# Reading an antibody's interface with a Holdemanella HMA2 domain

The surface this antibody Fv covers, on an HMA2 domain-containing protein from Holdemanella, spans two helices, neighbouring strands and their loops, with charged side chains scattered among nonpolar ones. All structures and effects on binding described here are computed, and none has been tested experimentally.

Target sequence: MSSFTIAHDIPGRMRILYGKNKLSSVQGEVLKKDLYAWPMIESVEVINVTGSVLMLYDKAQKGLLLNKLKDLDI

Starting binder: VH: EVQLQQSGAELVRPGASVKLSCKASGYTSTNVLFHWVKQTPVHGLEWIGAIKLVNGNTVYNQKFKGKATLTADISSTTAYMELRSLTSEDSAVYFCISDGIRDDIFYWGQGTTLTVSS VL: DIVMTQSPSSLAVSAGEKVTLSCKSSQSLLVIDDPDHVLAWYQQKPGLSPTLLIYWATTRYSGVPDRFTGSGSGTDFTLTITSVQAEDLAVYYCKQRLYYLTFGGGTKLEIK

Predicted starting complex, target first:
Amino acid sequence: MSSFTIAHDIPGRMRILYGKNKLSSVQGEVLKKDLYAWPMIESVEVINVTGSVLMLYDKAQKGLLLNKLKDLDI
Amino acid sequence: EVQLQQSGAELVRPGASVKLSCKASGYTSTNVLFHWVKQTPVHGLEWIGAIKLVNGNTVYNQKFKGKATLTADISSTTAYMELRSLTSEDSAVYFCISDGIRDDIFYWGQGTTLTVSS
Amino acid sequence: DIVMTQSPSSLAVSAGEKVTLSCKSSQSLLVIDDPDHVLAWYQQKPGLSPTLLIYWATTRYSGVPDRFTGSGSGTDFTLTITSVQAEDLAVYYCKQRLYYLTFGGGTKLEIK
Repeated sequence: MSSFTIAHDIPGRMRILYGKNKLSSVQGEVLKKDLYAWPMIESVEVINVTGSVLMLYDKAQKGLLLNKLKDLDI
Repeated sequence: EVQLQQSGAELVRPGASVKLSCKASGYTSTNVLFHWVKQTPVHGLEWIGAIKLVNGNTVYNQKFKGKATLTADISSTTAYMELRSLTSEDSAVYFCISDGIRDDIFYWGQGTTLTVSS
Repeated sequence: DIVMTQSPSSLAVSAGEKVTLSCKSSQSLLVIDDPDHVLAWYQQKPGLSPTLLIYWATTRYSGVPDRFTGSGSGTDFTLTITSVQAEDLAVYYCKQRLYYLTFGGGTKLEIK
């Protein structure tokens, strides 16, 4: 199971903290690309130094988003 | 304003394949989904699947896996659906739909009539 | 899959009458942690593609006449047309987007 915490969560906008360490440039780009491929995702911003991921998404599909996040692996 | 222009009517023989197209214009972002929907008198509106324009990622209704293949060309903002091994059951009007992802406003193409006849 | 059931399947009314169309879903269409319901109503006139009337269960799309009103919550939704006009001859569909896309079977409205 991937390790993340939800830092901010309002309809259609979710920020998670992925891992407890900063991400490498390669890890950040892979994560951004993987998330951006998901159909409910409109945009992804990754901040490597904090492991922070901001997602804008279709709020109707929050349940599907949460399920896919459970299976996320860096 | 978003506008979708679908390819023209098709008349094909059983066993053939056909590739339908849907050209979109008026987008401010390339991050959209294109859905395809089949309409028949018997089954009404049935969702076939969707493709994300920006990366070609697809999701299908399980009923249409193996029947439909969705592709897209980001440079021309065009979605495609190929239907293979055609039978009379595939005769329908097919709509493409654009979905901006974060809202519930869908834009519909004009529809393409497919007739599969011996 | 979320099953969408519309009733009646058809009806005929005189111009100026009020009509109420029903759409029921097999599961709640309430968005997680949000007051909105992901239910839309479409109008399809003969030979044309569907056009959006109502989204988020109650929000009227731009340019849609005030006589069209969406209401309901949970699993039970209603489209009301308060004074039916001749141009309202169409099939009306409800649609959910919470889990894939599923449409109701439609309600055919005819004008006597």

Numbering is sequential along each chain, not by an antibody convention. At the start, the heavy-chain loops cover target Tyr36 through Glu42 and reach Leu56 and Tyr57, while the light-chain loops lie mainly along target Asp58 through Leu64. Each variant is built on the current lead, initially the starting binder, and its mutations carry forward only if it takes over that role.

## The heavy-chain CDR3 and the light-chain loops

The heavy-chain Ile101Val/light-chain Asp33Ala variant is predicted to bind much less strongly than the current lead. Ile101 packs against target Met40 and Glu42, and Asp33 forms a salt bridge with target Lys62. Valine shortens the first side chain and alanine removes the second one's charge, but no reliable binding arrangement emerges to show which matters.

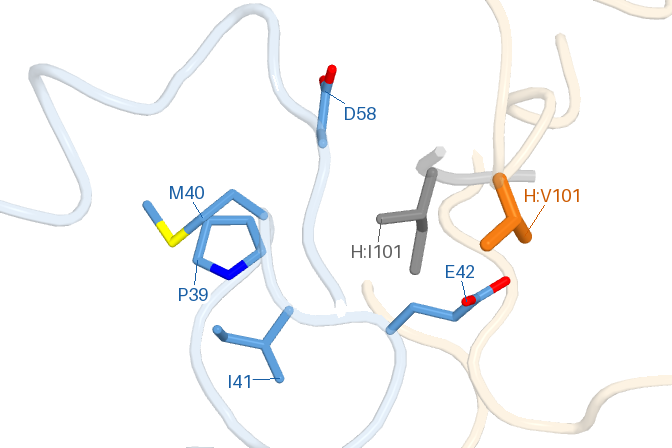
Heavy-chain Ile101Val, laid onto the earlier pose near target Met40 and Glu42, with the old side chain gray, the new one orange and target residues blue. Here and below, any dashes link polar atoms that lie close in one sampled model; a bond that most other predictions lack is treated as absent in the text.

Heavy-chain Ile101Ala/Arg102Lys is expected to reduce affinity sharply. Arg102 lies against target Glu42, Leu56 and Tyr57 and pairs its charge with Glu42. Lysine keeps the charge but lacks arginine's flat guanidinium group, while alanine gives up most of Ile101's bulk. Either might matter, as the complex cannot be modelled with confidence.

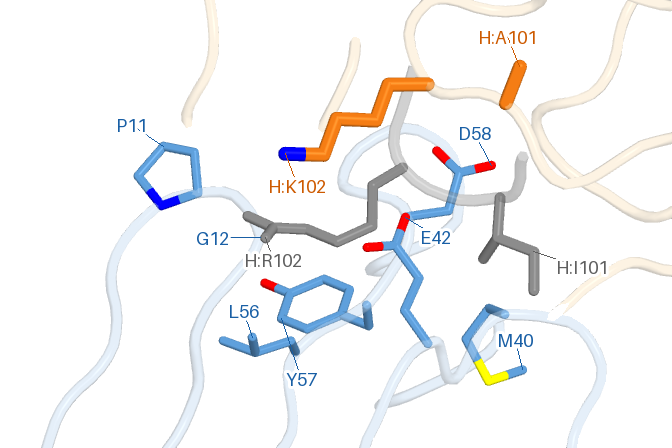
Heavy-chain Ile101Ala/Arg102Lys near target Met40, Glu42, Leu56 and Tyr57.

Light-chain Asp34Ser/Val38Leu is a large predicted setback for binding. Asp34 touches target Pro11 and forms a salt bridge with Lys59, which serine cannot do. Val38 rests on target Ala60, where leucine might be crowded. These remain guesses, since the variant's placement is uncertain.

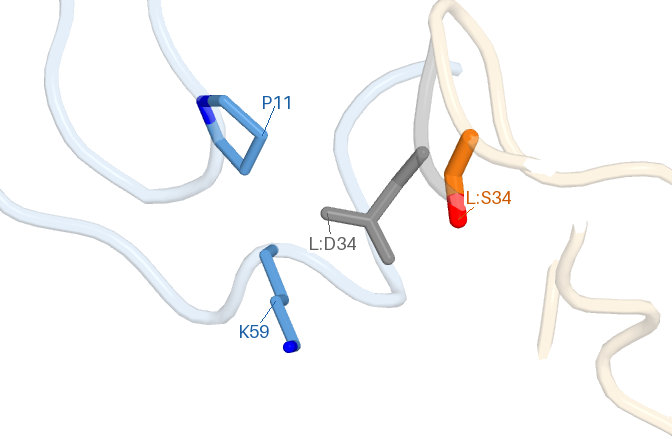
Light-chain Asp34Ser beside target Pro11 and Lys59.

Once heavy-chain Asp104Gln and light-chain Leu98Ala/Leu101Ile are introduced, the binder is predicted to bind more tightly, and this variant becomes the current lead. Asp104 has no lasting target contact, whereas Gln104 hydrogen-bonds to target Asp58. Trading an acid for a hydrogen-bond donor suits an acidic neighbour, although this mutation is not tested alone. Light-chain position 98 only grazes the target before and after, position 101 makes no stable contact, and Val31 leaves target Ala60.

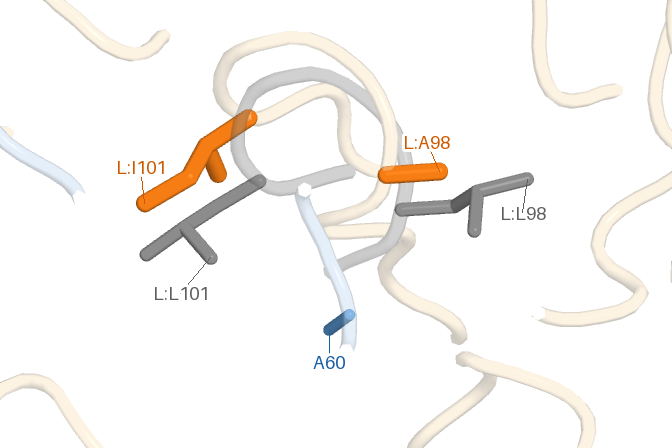
Light-chain Leu98Ala/Leu101Ile with target Ala60.

With heavy-chain Val54Glu/Arg102Lys and light-chain Val38Thr, computed binding is far weaker than the current lead's. Two valines that pack against target Tyr36 and Ala60 turn polar, and Arg102 is again replaced. No dependable pose is found, so the causes cannot be separated.

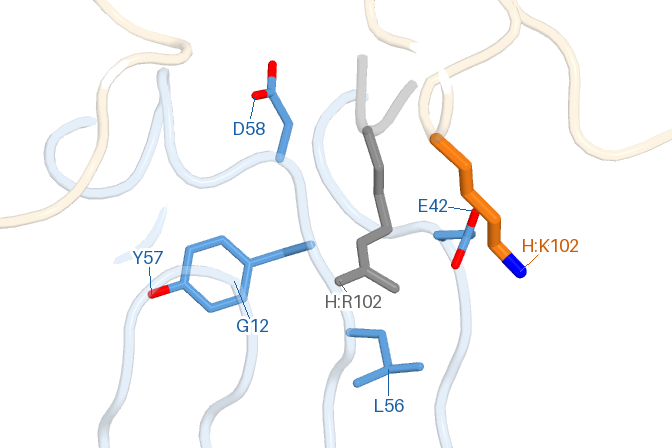
Heavy-chain Arg102Lys, laid onto the earlier pose near target Glu42, Leu56 and Tyr57.

Light-chain Asp33Gly is predicted to be roughly affinity-neutral, and the current lead stays. Asp33 pairs with target Lys62 but also sits near the like charge of target Asp9; glycine merely brushes Pro11. Losing an attraction and a repulsion together may balance out. This points suspicion in the first variant toward heavy-chain Ile101Val, though alanine and glycine need not behave alike.

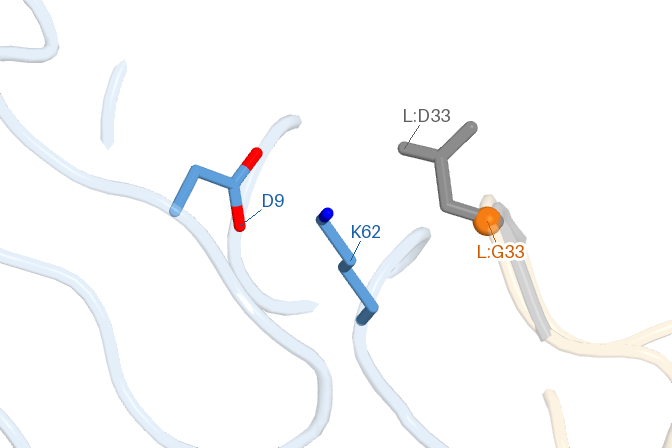
Light-chain Asp33Gly with target Asp9 and Lys62.

## Around target Asp58 and Lys59

Heavy-chain Asn57Tyr/Arg102Ser/Gln104Ser is a major setback for predicted binding. A bulky ring replaces the asparagine against target Ala37, and short serines replace the side chains reaching target Glu42 and Asp58. Crowding or lost reach could be responsible, but the model offers no trustworthy complex to inspect.

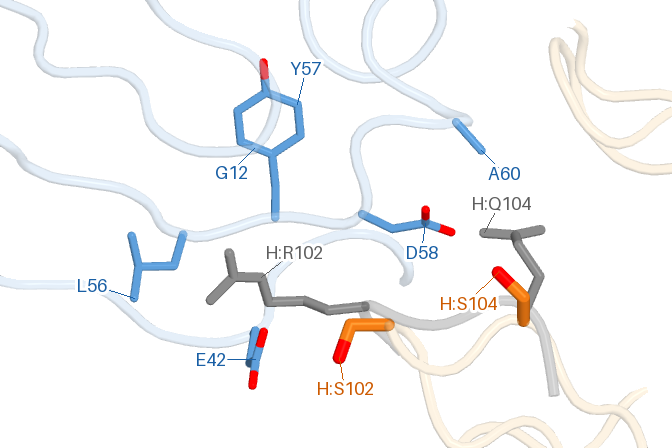
Heavy-chain Arg102Ser/Gln104Ser near target Glu42, Tyr57 and Asp58.

Light-chain Arg97Asn is expected to make a weaker binder. Arg97 forms a salt bridge with target Asp58. With the shorter, neutral asparagine, the antibody adopts a different pose, in which residue 97 makes a backbone-to-backbone hydrogen bond with target Ser25. This single mutation suggests that the charge pair helps position the antibody.

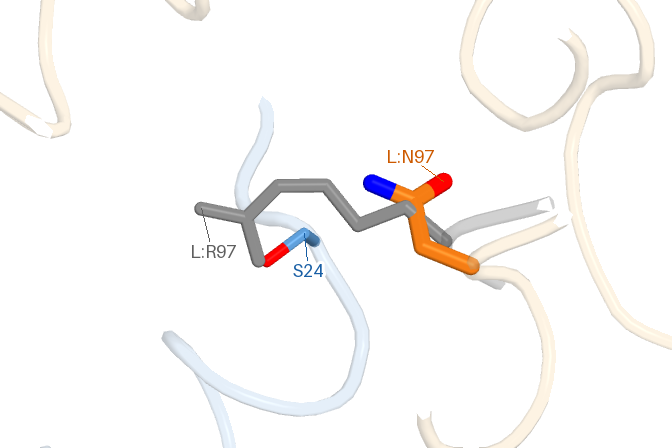
Light-chain Arg97Asn near target Ser24, with the old binder laid onto the new pose.

The heavy-chain Leu33Arg/Arg102Gly variant is modelled as binding less strongly than the current lead. Where Leu33 packs on target Pro39, Arg33 hydrogen-bonds to that residue's backbone and to target Gln61, and forms a salt bridge with Asp58. Gly102, however, gives up Arg102's contacts and only skims Asp58. Heavy-chain Ile101 also loses target Met40, Gln104 loses its hydrogen bond, and Asp99 ends up near the like-charged target Asp58. The new polar contacts apparently cannot repay these costs.

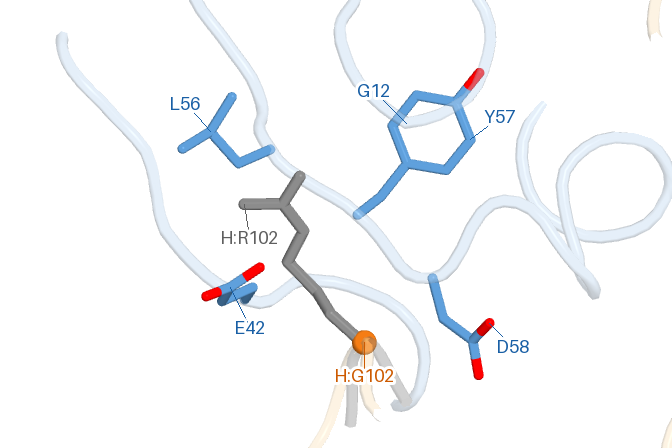
Heavy-chain Arg102Gly with target Glu42, Leu56, Tyr57 and Asp58.

For light-chain Asp34Gln/Tyr100Asn, the prediction is a steep fall in affinity. Gln34 still touches target Pro11 but loses the packing and salt bridge with Lys59, and light-chain Asp36 stops packing there too. Asn100 lacks the ring that Tyr100 lays against target Leu64. Both the electrostatic and the nonpolar loss are plausible causes.

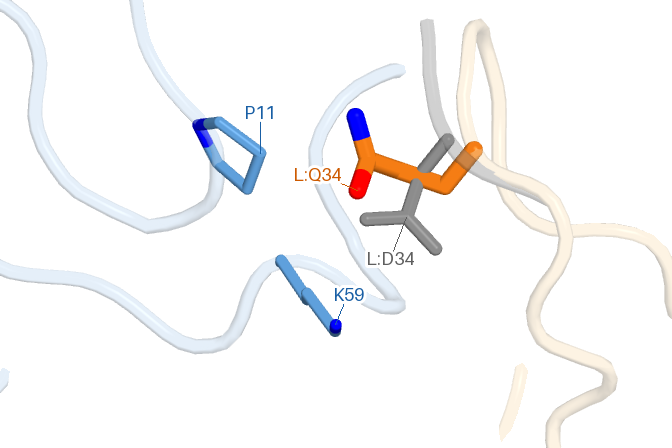
Light-chain Asp34Gln beside target Pro11 and Lys59.

Heavy-chain Asp99Lys is a predicted improvement for binding and becomes the current lead. Asp99 makes no persistent target contact, while the longer, positive Lys99 forms a salt bridge with target Asp58. Light-chain Ile32 and Tyr99 gain packing on target Gly63, and a few contacts fade, including light-chain Asp34's with target Pro11. Because this mutation stands alone, it is the clearest evidence for offering Asp58 a complementary charge.

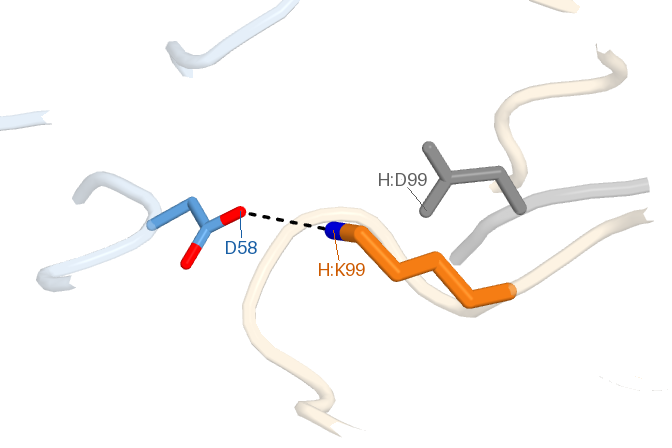
Heavy-chain Asp99Lys with target Asp58.

## Target Tyr36 to Glu42, and the helix at Leu64

Once heavy-chain Ile101Phe and light-chain Tyr100Phe are introduced, the binder is expected to be far weaker. Ile101 now packs against target Met40, Ile41 and Glu42, but phenylalanine retains only Glu42, and heavy-chain Arg102 loses its packing on target Glu42, Leu56 and Tyr57. The rigid ring may fit poorly and displace its neighbour. Light-chain Phe100 also makes only glancing contact with target Leu64 and Gln61, so it may share responsibility.

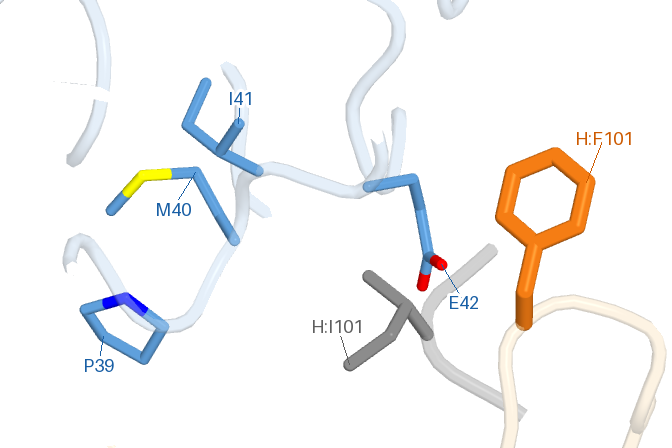
Heavy-chain Ile101Phe beside target Met40, Ile41 and Glu42.

The heavy-chain Asn31Met/Asn57Arg/Gln104Lys variant is predicted to bind much less strongly than the current lead. Longer side chains replace those meeting target Glu42, Ala37 and Asp58. Lys104 might seem a natural partner for Asp58, but heavy-chain Lys99 and light-chain Arg97 already serve it. With no convincing pose, excess charge and crowding remain conjectures.

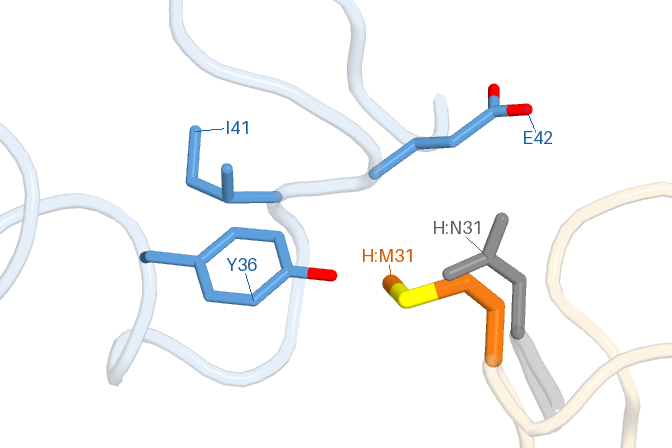
Heavy-chain Asn31Met near target Tyr36, Ile41 and Glu42.

Heavy-chain Asn31Lys/Asn55Tyr lowers the computed affinity. Asn31 packs on target Glu42, but Lys31 settles against Tyr36 instead of pairing with that acid. Tyr55 trades a hydrogen bond to the target Tyr36 backbone for packing on Lys33 and Tyr36. Heavy-chain Lys99 gains a salt bridge with target Glu42, yet Leu33 loses target Pro39 and Ile101 loses Met40 and Ile41. The gains seem to come at the expense of central packing.

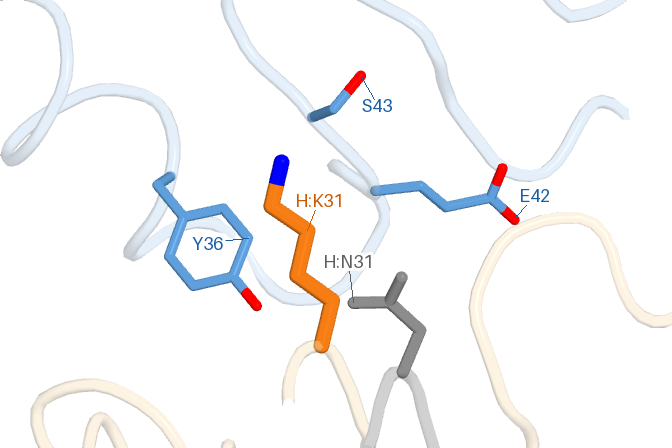
Heavy-chain Asn31Lys near target Tyr36, Glu42 and Ser43.

Heavy-chain Asn57Ala with light-chain Tyr99Asp improves predicted binding and becomes the current lead. Ala57 packs on target Ala37 as asparagine does, so a methyl group appears sufficient. Light-chain Tyr99 lies against target Gly63 and Leu64, whereas Asp99 hardly reaches Leu64. The contacts do not explain the gain, and neither mutation can claim it alone.

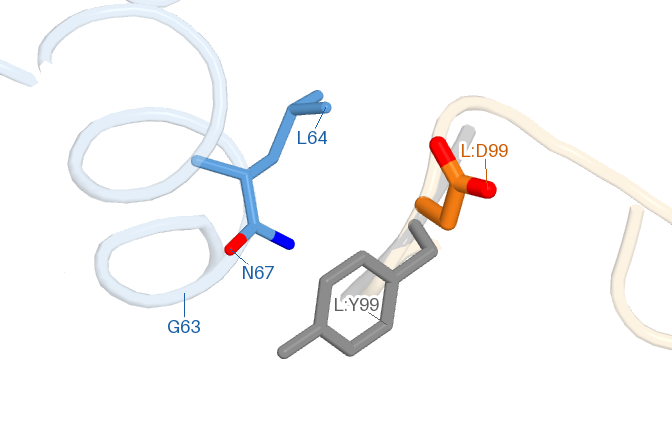
Light-chain Tyr99Asp near target Gly63, Leu64 and Asn67.

With heavy-chain Asn31Asp/Ala57Thr/Ile101Val, the binder is modelled as much weaker. Asp31 swaps packing on target Glu42 for a hydrogen bond to Tyr36, and Thr57 stays on target Ala37. Val101 keeps Glu42 but loses Met40 and Ile41. Heavy-chain Arg102 also leaves target Leu56 and Tyr57, and Gln104 releases Asp58. This resembles the Ile101Phe variant, suggesting that isoleucine's shape helps seat the whole loop.

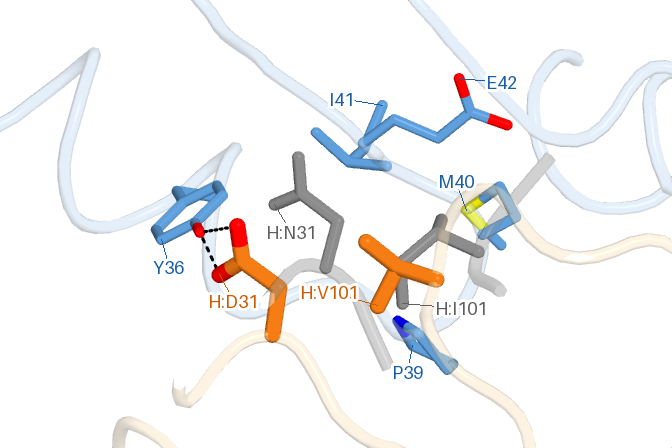
Heavy-chain Asn31Asp/Ile101Val near target Tyr36, Met40, Ile41 and Glu42.

The heavy-chain Asn55Tyr/Asp103Asn variant is expected to bind less strongly than the current lead. Asn55 now packs on target Tyr36, and tyrosine adds target Lys33; Asn103 loses aspartate's faint contact with target Asp58. Heavy-chain Lys99 switches its salt bridge from target Asp58 to Glu42, Val59 leaves target Pro39, and Ile101 leaves Met40. Both Tyr55 variants thus loosen the same patch, perhaps because the ring shifts the heavy chain.

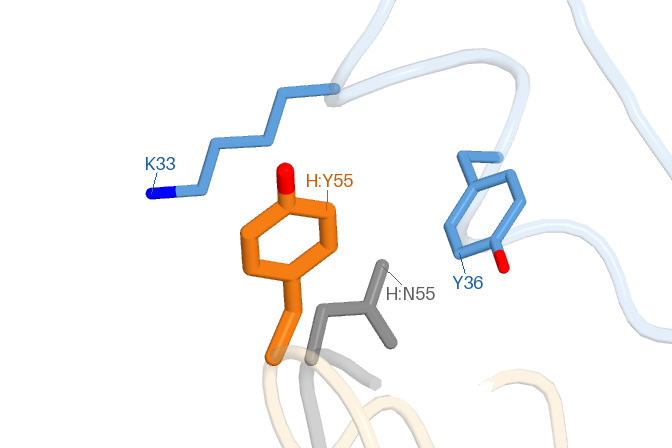
Heavy-chain Asn55Tyr near target Lys33 and Tyr36, with the old binder laid onto the new pose.

## The whole interface

The best design carries heavy-chain Asn57Ala/Asp99Lys/Asp104Gln and light-chain Leu98Ala/Tyr99Asp/Leu101Ile. It is predicted to bind far better than the starting binder, and its interface is modelled with confidence.

Final binder: VH: EVQLQQSGAELVRPGASVKLSCKASGYTSTNVLFHWVKQTPVHGLEWIGAIKLVNGATVYNQKFKGKATLTADISSTTAYMELRSLTSEDSAVYFCISKGIRDQIFYWGQGTTLTVSS VL: DIVMTQSPSSLAVSAGEKVTLSCKSSQSLLVIDDPDHVLAWYQQKPGLSPTLLIYWATTRYSGVPDRFTGSGSGTDFTLTITSVQAEDLAVYYCKQRADYITFGGGTKLEIK

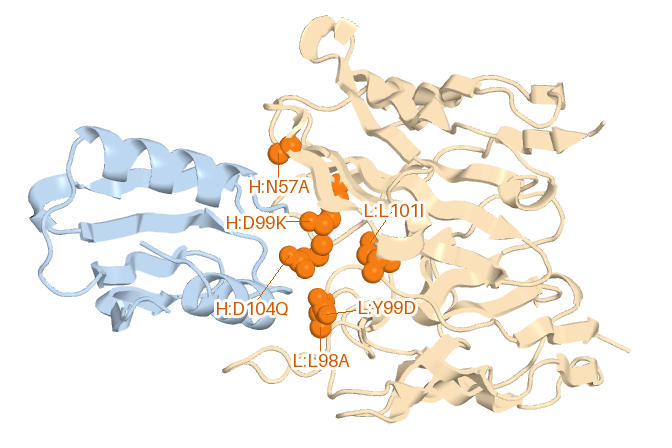
The final complex, with the target pale blue, the binder pale orange and side chains that differ from the start as orange spheres.

The predictions favor surrounding target Asp58 with positive charge from heavy-chain Lys99 and light-chain Arg97, plus a neutral donor at heavy-chain Gln104. They also favor close nonpolar packing on target Pro39 through Ile41, from heavy-chain Leu33, Val59 and Ile101, while heavy-chain Lys52 hydrogen-bonds to the nearby target backbone. Heavy-chain Arg102 supplies a long side chain across target Glu42, Leu56 and Tyr57, ending in a hydrogen bond to the Gly12 backbone. Every variant replacing Ile101 or Arg102 fares worse, though always alongside other mutations.

At the edges, the models favor compact heavy-chain residues at 55 and 57, against target Tyr36 and Ala37, and retaining light-chain Tyr100 on target Leu64. Light-chain Asp33 appears dispensable. The changes to avoid are neutralizing light-chain Arg97 and, more tentatively, replacing light-chain Asp34, resizing heavy-chain Ile101 or adding peripheral bulk that costs the central packing.